The target is a lipoyl-binding domain-containing protein from Bacteroidota, possibly a single domain of it. Its site is a patch of strands and adjoining loops, and the binder is an antibody Fv.

Target sequence: MKYDILVTEQGEYKTTFSRKYLIRKNYAPLNIKNVISAIPGTIIKLNIALKDEVAEGDVLLELDAMKMHNKILAPMSGIIKSIHVTEGVRVPKNFLMVEFE

Starting design: VH: QVQLKQSGAELVRPGASVKLSCKASGYTFTDHDINWLKKRPGQGLEWIARITPETGRIYYNENFKDKATLTAEKSSSNVYMQLSSLTSEDSAVYFCARLEYDEDDDWPSRMDVWGTGTTVTVSS VL: DIVMTQSQKFMSTSGGDRVSITCKTSQNVYDLVAWFQQKPGQSPKLLIYSASNRHTGVSDRFTGSGSGTEFIFTISYAQSEDLADYFCHQDFKLPLTFGAGTKLELK

Predicted structure:
């Protein structure tokens, strides 16, 4: 069975997700140019601006989900096309936060 | 059954510090964030800060970052707020409030349970 | 910071009437507004969350409506136990902010 990675402020963990999570993962293919929220939370830090060039793995923003502080990493190298969040804003799950060109 | 019990009234001198407590009972302490709020007569509530008891992470209102320091003690289910360098502007009722959110992934949050309040009076 | 404005500081009731309190926000907060009741010497009590949802145990005489930048809180049949301070709160963006309150008084 393949493990998924949970990224937290303390690091990355290998885990097996619940059946509900696995079903959600299969509904739509991931578009890596679209950075969506995997969980609801508050945007506490935004490390990017429009037209920034970022490398894969750079921290784009930080999302506080009550018990967890999640760093949202660039899924690819590229240029930031749009940003749909600001610091201090709550986002629901599956919210489009950042788009790459 | 969910309760937040706050420490008793404080009469303090200008320039002193005070440490207020908020004891949680009737729920799993580490499952809910705690907000601290200030209420002065004739004014709206002011949000001071939020603490996540599980991790100890704190988010301060910029207006209070040099005034308030929050801590959490998991073993006793207590949240503390220390107020420093007290002035007459710090005389107020201080509340702690529990952040509740839905089990659904919508994540609506709300302050559903409030502490009893602690009156702080800074004498001249 | 998001400013929450309650234009009426005081409202009067002779009992049995409908009372409506308006809260305006300085920017869009979607439906992330709550309404609280506070009586003298007591803690605030949550009545309405997410603009229109009643909290558990709250009388159906209390209703909320609105979205975006304008929100309305209504007491459909005001009673003596409803004499209190009422304030709105936004939970959309930090810092969390509150209206200054509207005191409901007996005429």
């Amino acid at each position: 069975m393949k493990y998924d990675i949970l990224v937290t402020e303390q690091g990355e963990y290998k885990t097996t997700f619940s059946r509900k999570y696995l079903i959600r993962k299969n509904y739509a293919p991931l578009n890596i140019k679209n950075v969506i929220s995997a969980i609801p939370g508050t945007i506490i830090k935004l490390n990017i601006a429009l037209k920034d060039e970022v490398a894969e793995g750079d921290v784009l923003l930080e999302l506080d989900a009550m018990k967890m502080h999640n760093k949202i990493l660039a899924p690819m190298s590229g240029i930031i096309k749009s940003i749909h969040v600001t610091e201090g804003v709550r986002v629901p799950k599956n919210f489009l936060m950042v788009e790459f060109e | 059954q969910v309760q937040l019990k706050q420490s008793g009234a404080e009469l303090v001198r200008p320039g002193a510090s005070v440490k207020l407590s908020c004891k949680a009972s009737g729920y799993t302490f580490t499952d809910h964030d705690i907000n601290w709020l200030k209420k002065r007569p004739g004014q709206g509530l002011e949000w001071i800060a939020r603490i996540t008891p599980e991790t100890g992470r704190i988010y301060y209102n910029e207006n209070f970052k040099d005034k308030a320091t929050l801590t959490a003690e998991k073993s006793s289910s207590n949240v503390y707020m220390q107020l420093s360098s007290l002035t007459s502007e710090d005389s107020a009722v201080y509340f702690c409030a529990r952040l509740e959110y839905d089990e659904d992934d919508d994540w609506p949050s709300r302050m559903d349970v409030w502490g009893t309040g602690t009156t702080v009076t800074v004498s001249s | 910071d998001i400013v929450m404005t309650q234009s009426q500081k005081f409202m009067s009731t002779s009992g049995g009437d409908r009372v409506s309190i308006t809260c305006k926000t300085s920017q869009n907060v979607y439906d992330l507004v709550a309404w609280f009741q506070q009586k003298p010497g007591q803690s605030p009590k949550l009545l309405i969350y997410s603009a229109s949802n009643r909290h558990t145990g709250v009388s159906d005489r209390f209703t909320g409506s609105g979205s975006g930048t304008e929100f309305i809180f209504t007491i459909s049949y005001a009673q003596s136990e409803d004499l209190a301070d009422y304030f709105c709160h936004q939970d959309f963006k930090l810092p969390l902010t509150f209206g200054a309150g509207t005191k409901l008084e007996l005429k």

The site includes nonpolar P40, I44, M66 and V89, charged D64, K67 and R90, and the backbone around G88. Target residues have no prefix, while H: and L: mark the binder's heavy and light chains, each numbered sequentially. All structures and binding outcomes here come from prediction rather than measurement. Each round mutates the working design, the best so far.

## Round 1

Problem: H:D105 grazes P40, and L:L32 rests against R90. Suppose someone swaps in H:D105S and L:L32A. Is that an upgrade for predicted binding?

Solution: No, more of a wash. Neither new residue keeps a steady contact. The binder shifts, bringing H:Y59 to T42 and L:Y30 to F95 while L:K93 leaves G88, so gains may offset losses. The starting design remains the working design.

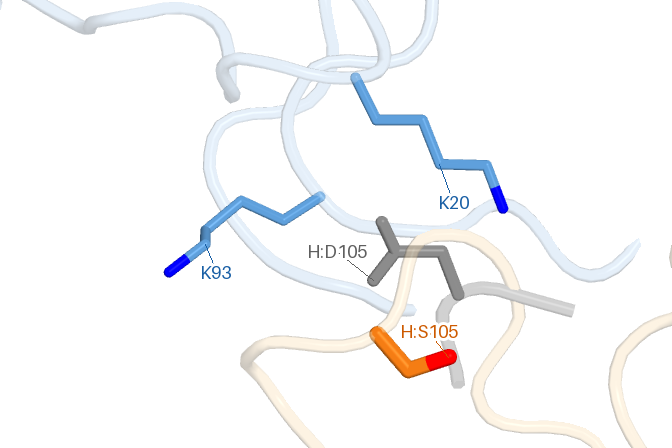
H:D105S with target K20 and K93; close-ups show the old side chain gray, the new one orange and target residues blue. These views use one predicted model apiece and draw its polar contacts as dashes; only those that persist from model to model count as bonds in the text.

## Round 2

Problem: H:D31 forms a salt bridge with K67. L:L94 touches T42 and shares a backbone hydrogen bond with G88. State whether H:D31W with L:L94Q is favourable or unfavourable for modelled binding.

Solution: Unfavourable, and both are dropped. The variant cannot be placed reliably. Tryptophan cannot make the salt bridge and glutamine is more polar than leucine, so either could be responsible.

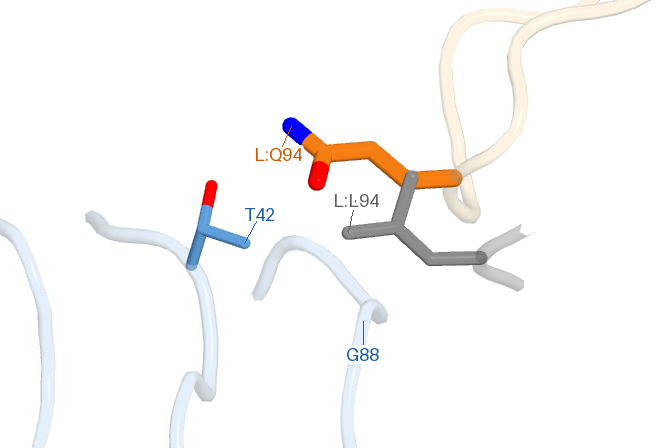
L:L94Q with target T42 and G88.

## Round 3

Problem: H:R57 pairs with the charge of D64 and touches H69, while H:D106 brushes P92. Label the variant with H:R57F and H:D106L as a predicted gain, loss or neutral for binding.

Solution: Gain, and both enter the working design. In a shifted pose, H:F57 lies against I44 and H69, H:L106 meets P40, and H:W107 settles against R90 and V91. H:D33 loses M66, and H:Y59 loses D64. The added nonpolar contact plausibly outweighs the lost salt bridge, though neither mutation can be credited alone.

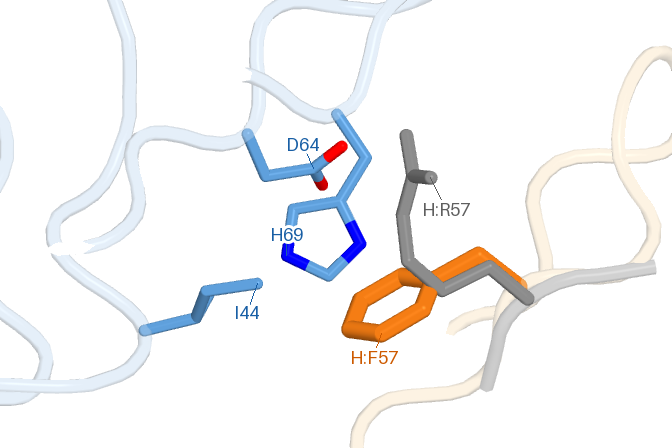
H:R57F with target I44, D64 and H69, the old binder overlaid on the new pose.

## Round 4

Problem: L:D31 has no lasting contact with the target. Could you tell me whether L:D31Q loses or gains predicted affinity relative to the working design?

Solution: It loses predicted affinity, so aspartate stays. Glutamine has no lasting contact either, and the contacts do not explain the result.

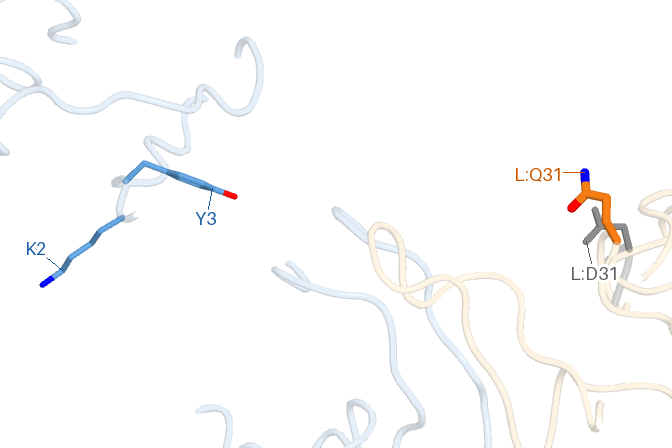
L:D31Q with target K2 and Y3.

## Round 5

Problem: H:Y59 leans on I44, and L:D91 holds R90 through a salt bridge and a backbone hydrogen bond. Suppose H:Y59F and L:D91K go in. Is computed binding upgraded?

Solution: No, it is a large downgrade, with no dependable pose, and neither is kept. Lysine puts a positive charge where R90 had a negative partner. That is the likelier cause, although the missing tyrosine hydroxyl is not tested separately.

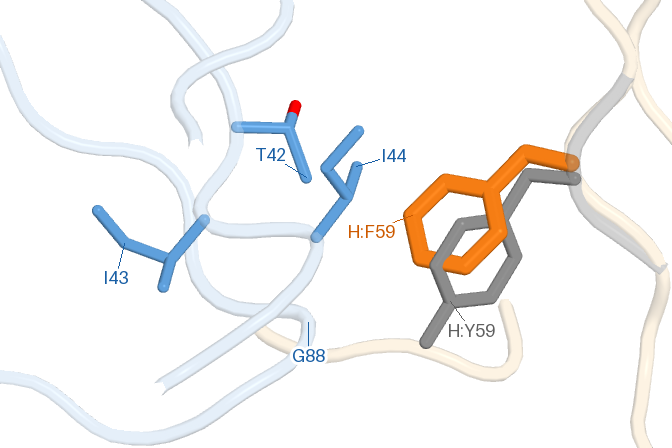
H:Y59F overlaid on the earlier pose, with target T42, I43, I44 and G88.

## Round 6

Problem: L:F92 sits against V89 and hydrogen-bonds to R90, backbone to backbone. State whether L:F92M is favourable or unfavourable for predicted binding.

Solution: Neither; it looks neutral, and phenylalanine stays. Methionine preserves the backbone bond and rests against R90 instead of V89, apparently an even trade.

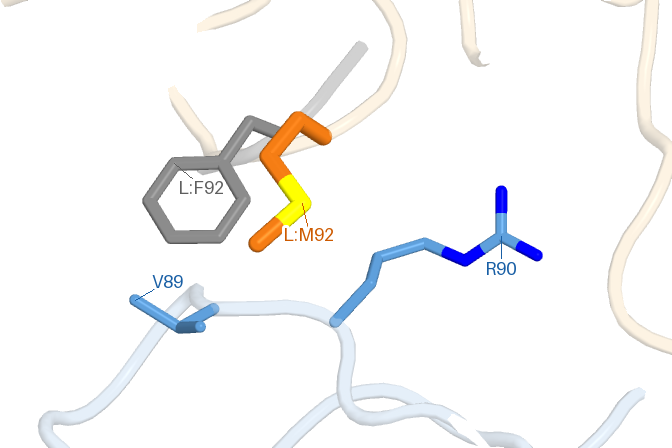
L:F92M with target V89 and R90.

## Round 7

Problem: L:S50 has no regular target partner, while L:F92 meets V89 and the R90 backbone. Label L:S50Y with L:F92L as gain, loss or neutral for modelled binding.

Solution: Loss, and both are discarded. No trustworthy pose emerges. The bulky tyrosine may crowd its surroundings, or branched leucine may fit less well than phenylalanine or flexible methionine.

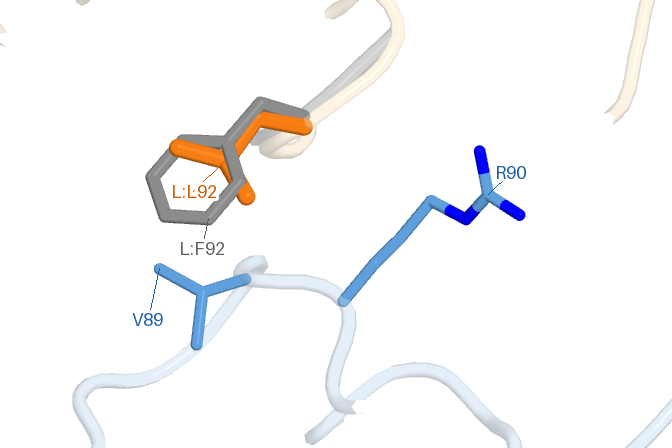
L:F92L overlaid on the earlier pose, with target V89 and R90.

## Round 8

Problem: H:F57 touches I44 and H69. H:W107 lies across R90, V91 and P92, with a backbone hydrogen bond to R90. Does H:F57M with H:W107G lose or gain predicted affinity?

Solution: It loses a great deal, and the working design stands. The binder's position becomes uncertain. Glycine removes a broad ring surface and may loosen the loop, though losing the ring of H:F57 could also contribute.

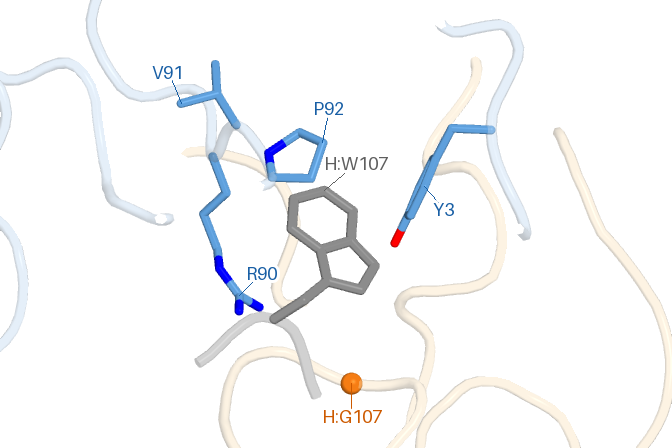
H:W107G overlaid on the earlier pose, with target R90, V91 and P92.

## Round 9

Problem: L:D31 makes no steady target contact. Suppose someone swaps in L:D31N. Would that upgrade predicted binding?

Solution: No, it is a downgrade and is not kept. The pose moves, but asparagine finds no partner, so contacts offer no explanation. Since both neutral amides fare worse here, the negative charge may matter at a distance.

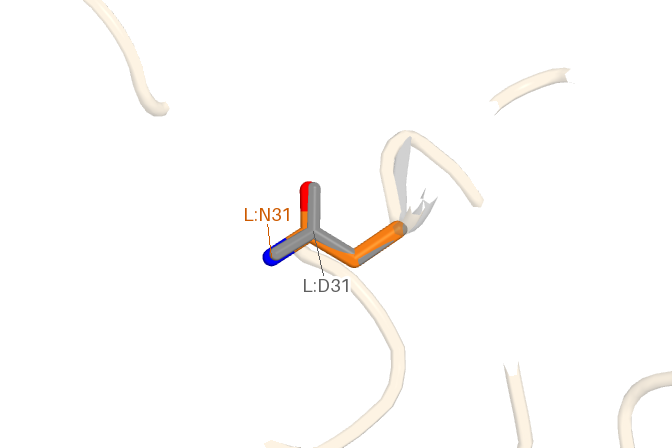
L:D31N, the old binder overlaid on the new pose, with no target residue near enough to draw.

## Round 10

Problem: H:Y101 touches M66, and H:W107 covers R90, V91 and P92. State whether H:Y101F with H:W107I is favourable or unfavourable for computed binding.

Solution: Strongly unfavourable, and neither carries forward. The complex has no reliable arrangement. Isoleucine is nonpolar but probably too small to replace tryptophan's flat surface; the lost hydroxyl of H:Y101 may matter too.

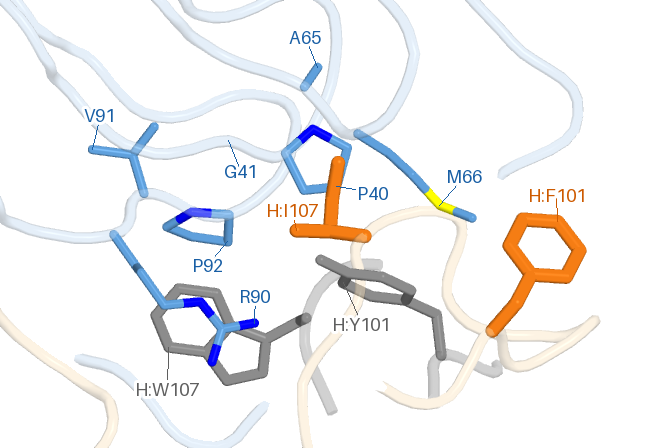
H:W107I and H:Y101F overlaid on the earlier pose, with target P40, M66, R90, V91 and P92.

## Round 11

Problem: H:W107 spans R90 to P92, and H:S109 hydrogen-bonds to R90. Label H:W107V with H:S109D as gain, loss or neutral for predicted binding.

Solution: A large loss, with no convincing pose, and both are dropped. Aspartate might seem to suit R90, but it could also repel that arginine's existing partner, L:D91. Meanwhile, valine offers much less surface than tryptophan.

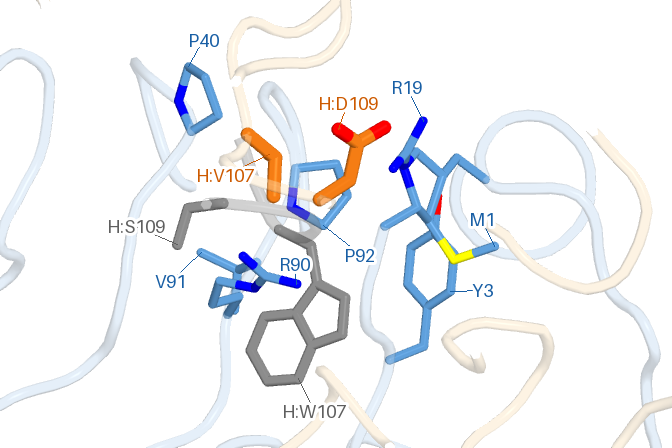
H:W107V and H:S109D with target P40, R90, V91 and P92.

## Round 12

Problem: H:E100 has no stable target contact, and L:K93 lies along G88 and V89. Please tell me whether H:E100Q with L:K93L loses or gains predicted affinity.

Solution: It gains predicted affinity, and both join the working design. H:Q100 still has no partner, and L:L93 touches the same residues as lysine, so the contacts alone give no reason. Leucine may be easier to bury beside V89, or neutralising H:E100 may help indirectly.

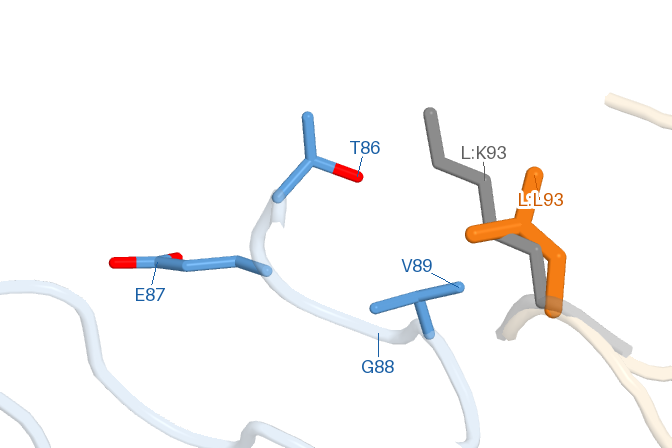
L:K93L with target T86, E87, G88 and V89.

## Round 13

Problem: L:L93 touches G88 and V89. L:L94 touches T42 and G88 and bonds to the G88 backbone. Suppose L:L93I and L:L94F go in. Is that an upgrade for modelled binding?

Solution: No, more of a wash, so both leucines stay. The new residues retain all these contacts, suggesting some freedom in nonpolar shape here.

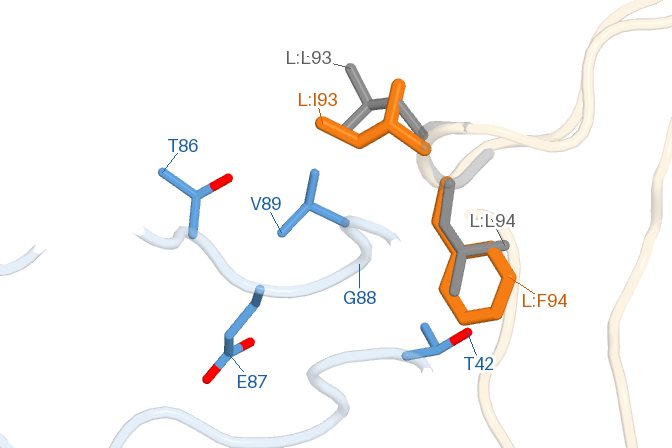
L:L93I and L:L94F with target T42, G88 and V89, the old binder overlaid on the new pose.

## Round 14

Problem: H:F57 meets I44 and H69. H:L106 now touches P40 and M66, with a backbone hydrogen bond to R90. State whether H:F57R with H:L106Y is favourable or unfavourable for predicted binding.

Solution: Very unfavourable, and neither is adopted. The variant has no clear placement. Restoring arginine may sacrifice the contact with I44, while tyrosine may be too large for the space by P40 and M66.

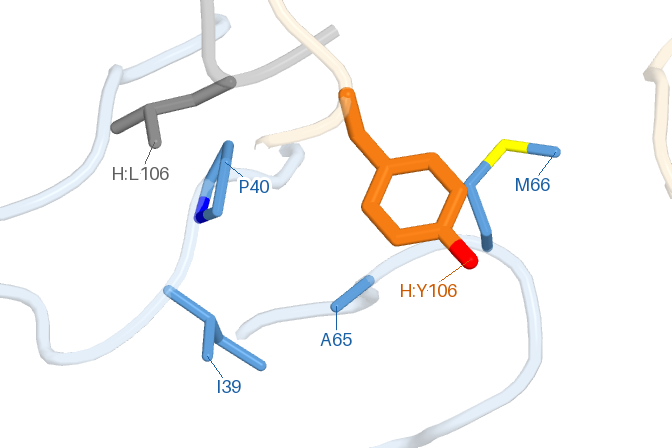
H:L106Y with target I39, P40, A65 and M66.

## Round 15

Problem: H:R50 only skims T42 and D64, while L:L94 engages T42 and G88. Label H:R50F with L:L94M as gain, loss or neutral for computed binding.

Solution: Loss, so the working design is unchanged. H:F50 grazes D64, and L:M94 keeps leucine's contacts while adding R90. However, the binder shifts, and although H:Y59 reaches G88, R90 loses its contact with L:L32 and its hydrogen bonds to the H:L106 and H:W107 backbones. That disruption probably outweighs the additions.

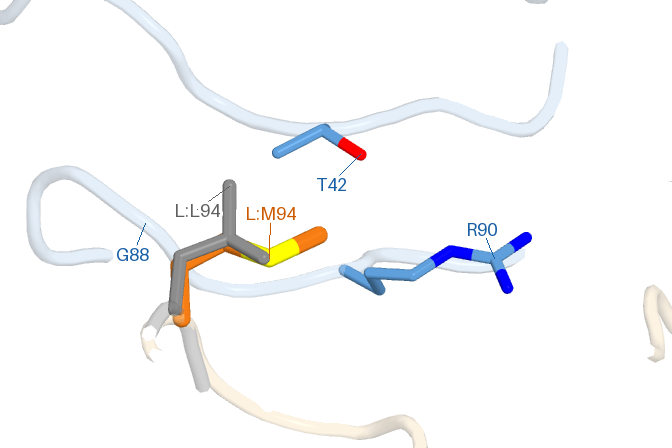
L:L94M with target T42, G88 and R90.

## Round 16

Problem: H:D105 has no persistent contact, and H:S109 hydrogen-bonds to R90. Could you say whether H:D105W with H:S109V loses or gains predicted affinity?

Solution: It loses heavily, leaving no credible pose, and both are set aside. Valine lacks serine's hydroxyl for bonding to R90, and the added tryptophan might disturb the loop.

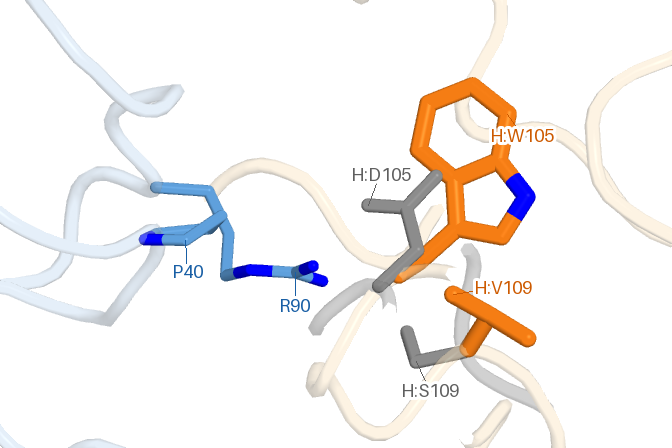
H:D105W and H:S109V overlaid on the earlier pose, with target P40 and R90.

## Round 17

Problem: L:F92 touches V89 and bonds to the R90 backbone, while L:L93 lies along G88 and V89. Suppose someone introduces L:F92I and L:L93P. Is predicted binding upgraded?

Solution: No, it is a severe downgrade with no settled pose, and neither is kept. Proline restricts the backbone and isoleucine branches close to it, so either may misalign the loop's hydrogen bonds to G88 and R90.

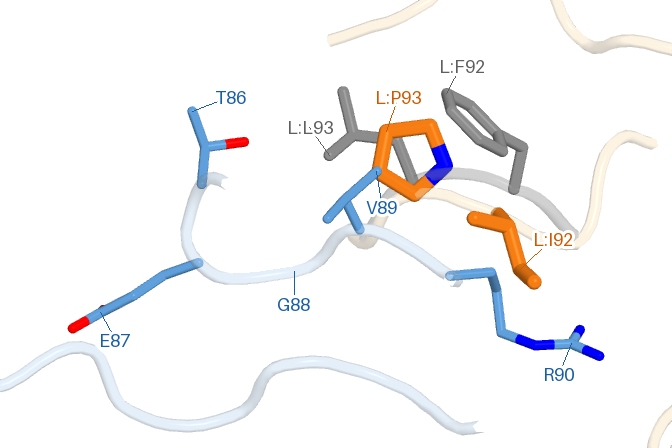
L:F92I and L:L93P overlaid on the earlier pose, with target G88, V89 and R90.

## Round 18

Problem: H:D33 sits near D64, which is also negatively charged. State whether H:D33P is favourable or unfavourable for predicted binding.

Solution: Strongly favourable, and it enters the working design. H:P33 rests against M66. This lone mutation probably helps by relieving charge repulsion and offering the methionine a small nonpolar ring.

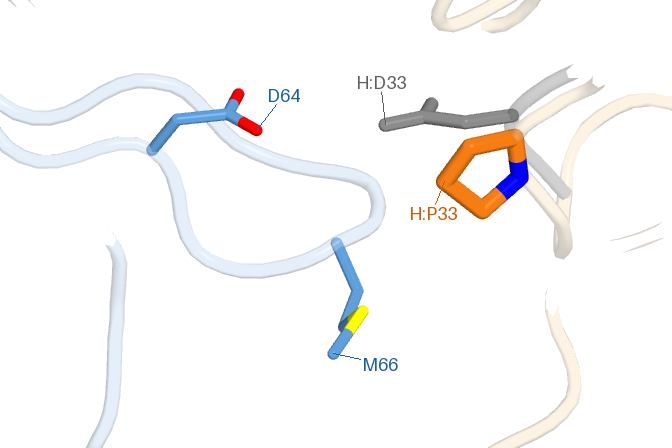
H:D33P with target D64 and M66.

## What the target wants

The best design overall carries H:D33P, H:R57F, H:E100Q, H:D106L and L:K93L. Its predicted binding is far better than the start's, and its interface is modelled with confidence.

Final design: VH: QVQLKQSGAELVRPGASVKLSCKASGYTFTDHPINWLKKRPGQGLEWIARITPETGFIYYNENFKDKATLTAEKSSSNVYMQLSSLTSEDSAVYFCARLQYDEDDLWPSRMDVWGTGTTVTVSS VL: DIVMTQSQKFMSTSGGDRVSITCKTSQNVYDLVAWFQQKPGQSPKLLIYSASNRHTGVSDRFTGSGSGTEFIFTISYAQSEDLADYFCHQDFLLPLTFGAGTKLELK

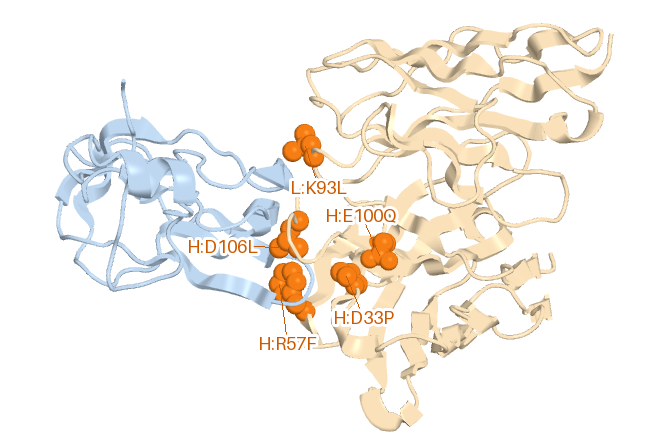
The whole final complex, with the target pale blue, the binder pale orange and side chains that differ from the start as orange spheres.

The predictions favour a binder that surrounds R90, with an acid at L:91, a small hydroxyl at H:109, a broad aromatic ring at H:107, and backbone hydrogen bonds from both chains. Every variant replacing one of those three side chains fares far worse, though always alongside another mutation. Nearby, L:92 to L:94 suit nonpolar residues that preserve the backbone pairing with G88 and R90.

Across P40, I44 and M66, the predictions favour nonpolar surfaces: leucine at H:106, phenylalanine at H:57 and proline at H:33, supported by H:Y59 and H:Y101. Of these mutations, only the proline's benefit is isolated. The predictions also favour keeping aspartate at L:31 and, less certainly, at H:31 opposite K67.

They argue against an acid at H:33 beside D64, a positive charge facing R90, a smaller residue at H:107, and changes likely to distort the light-chain backbone where it pairs with the target.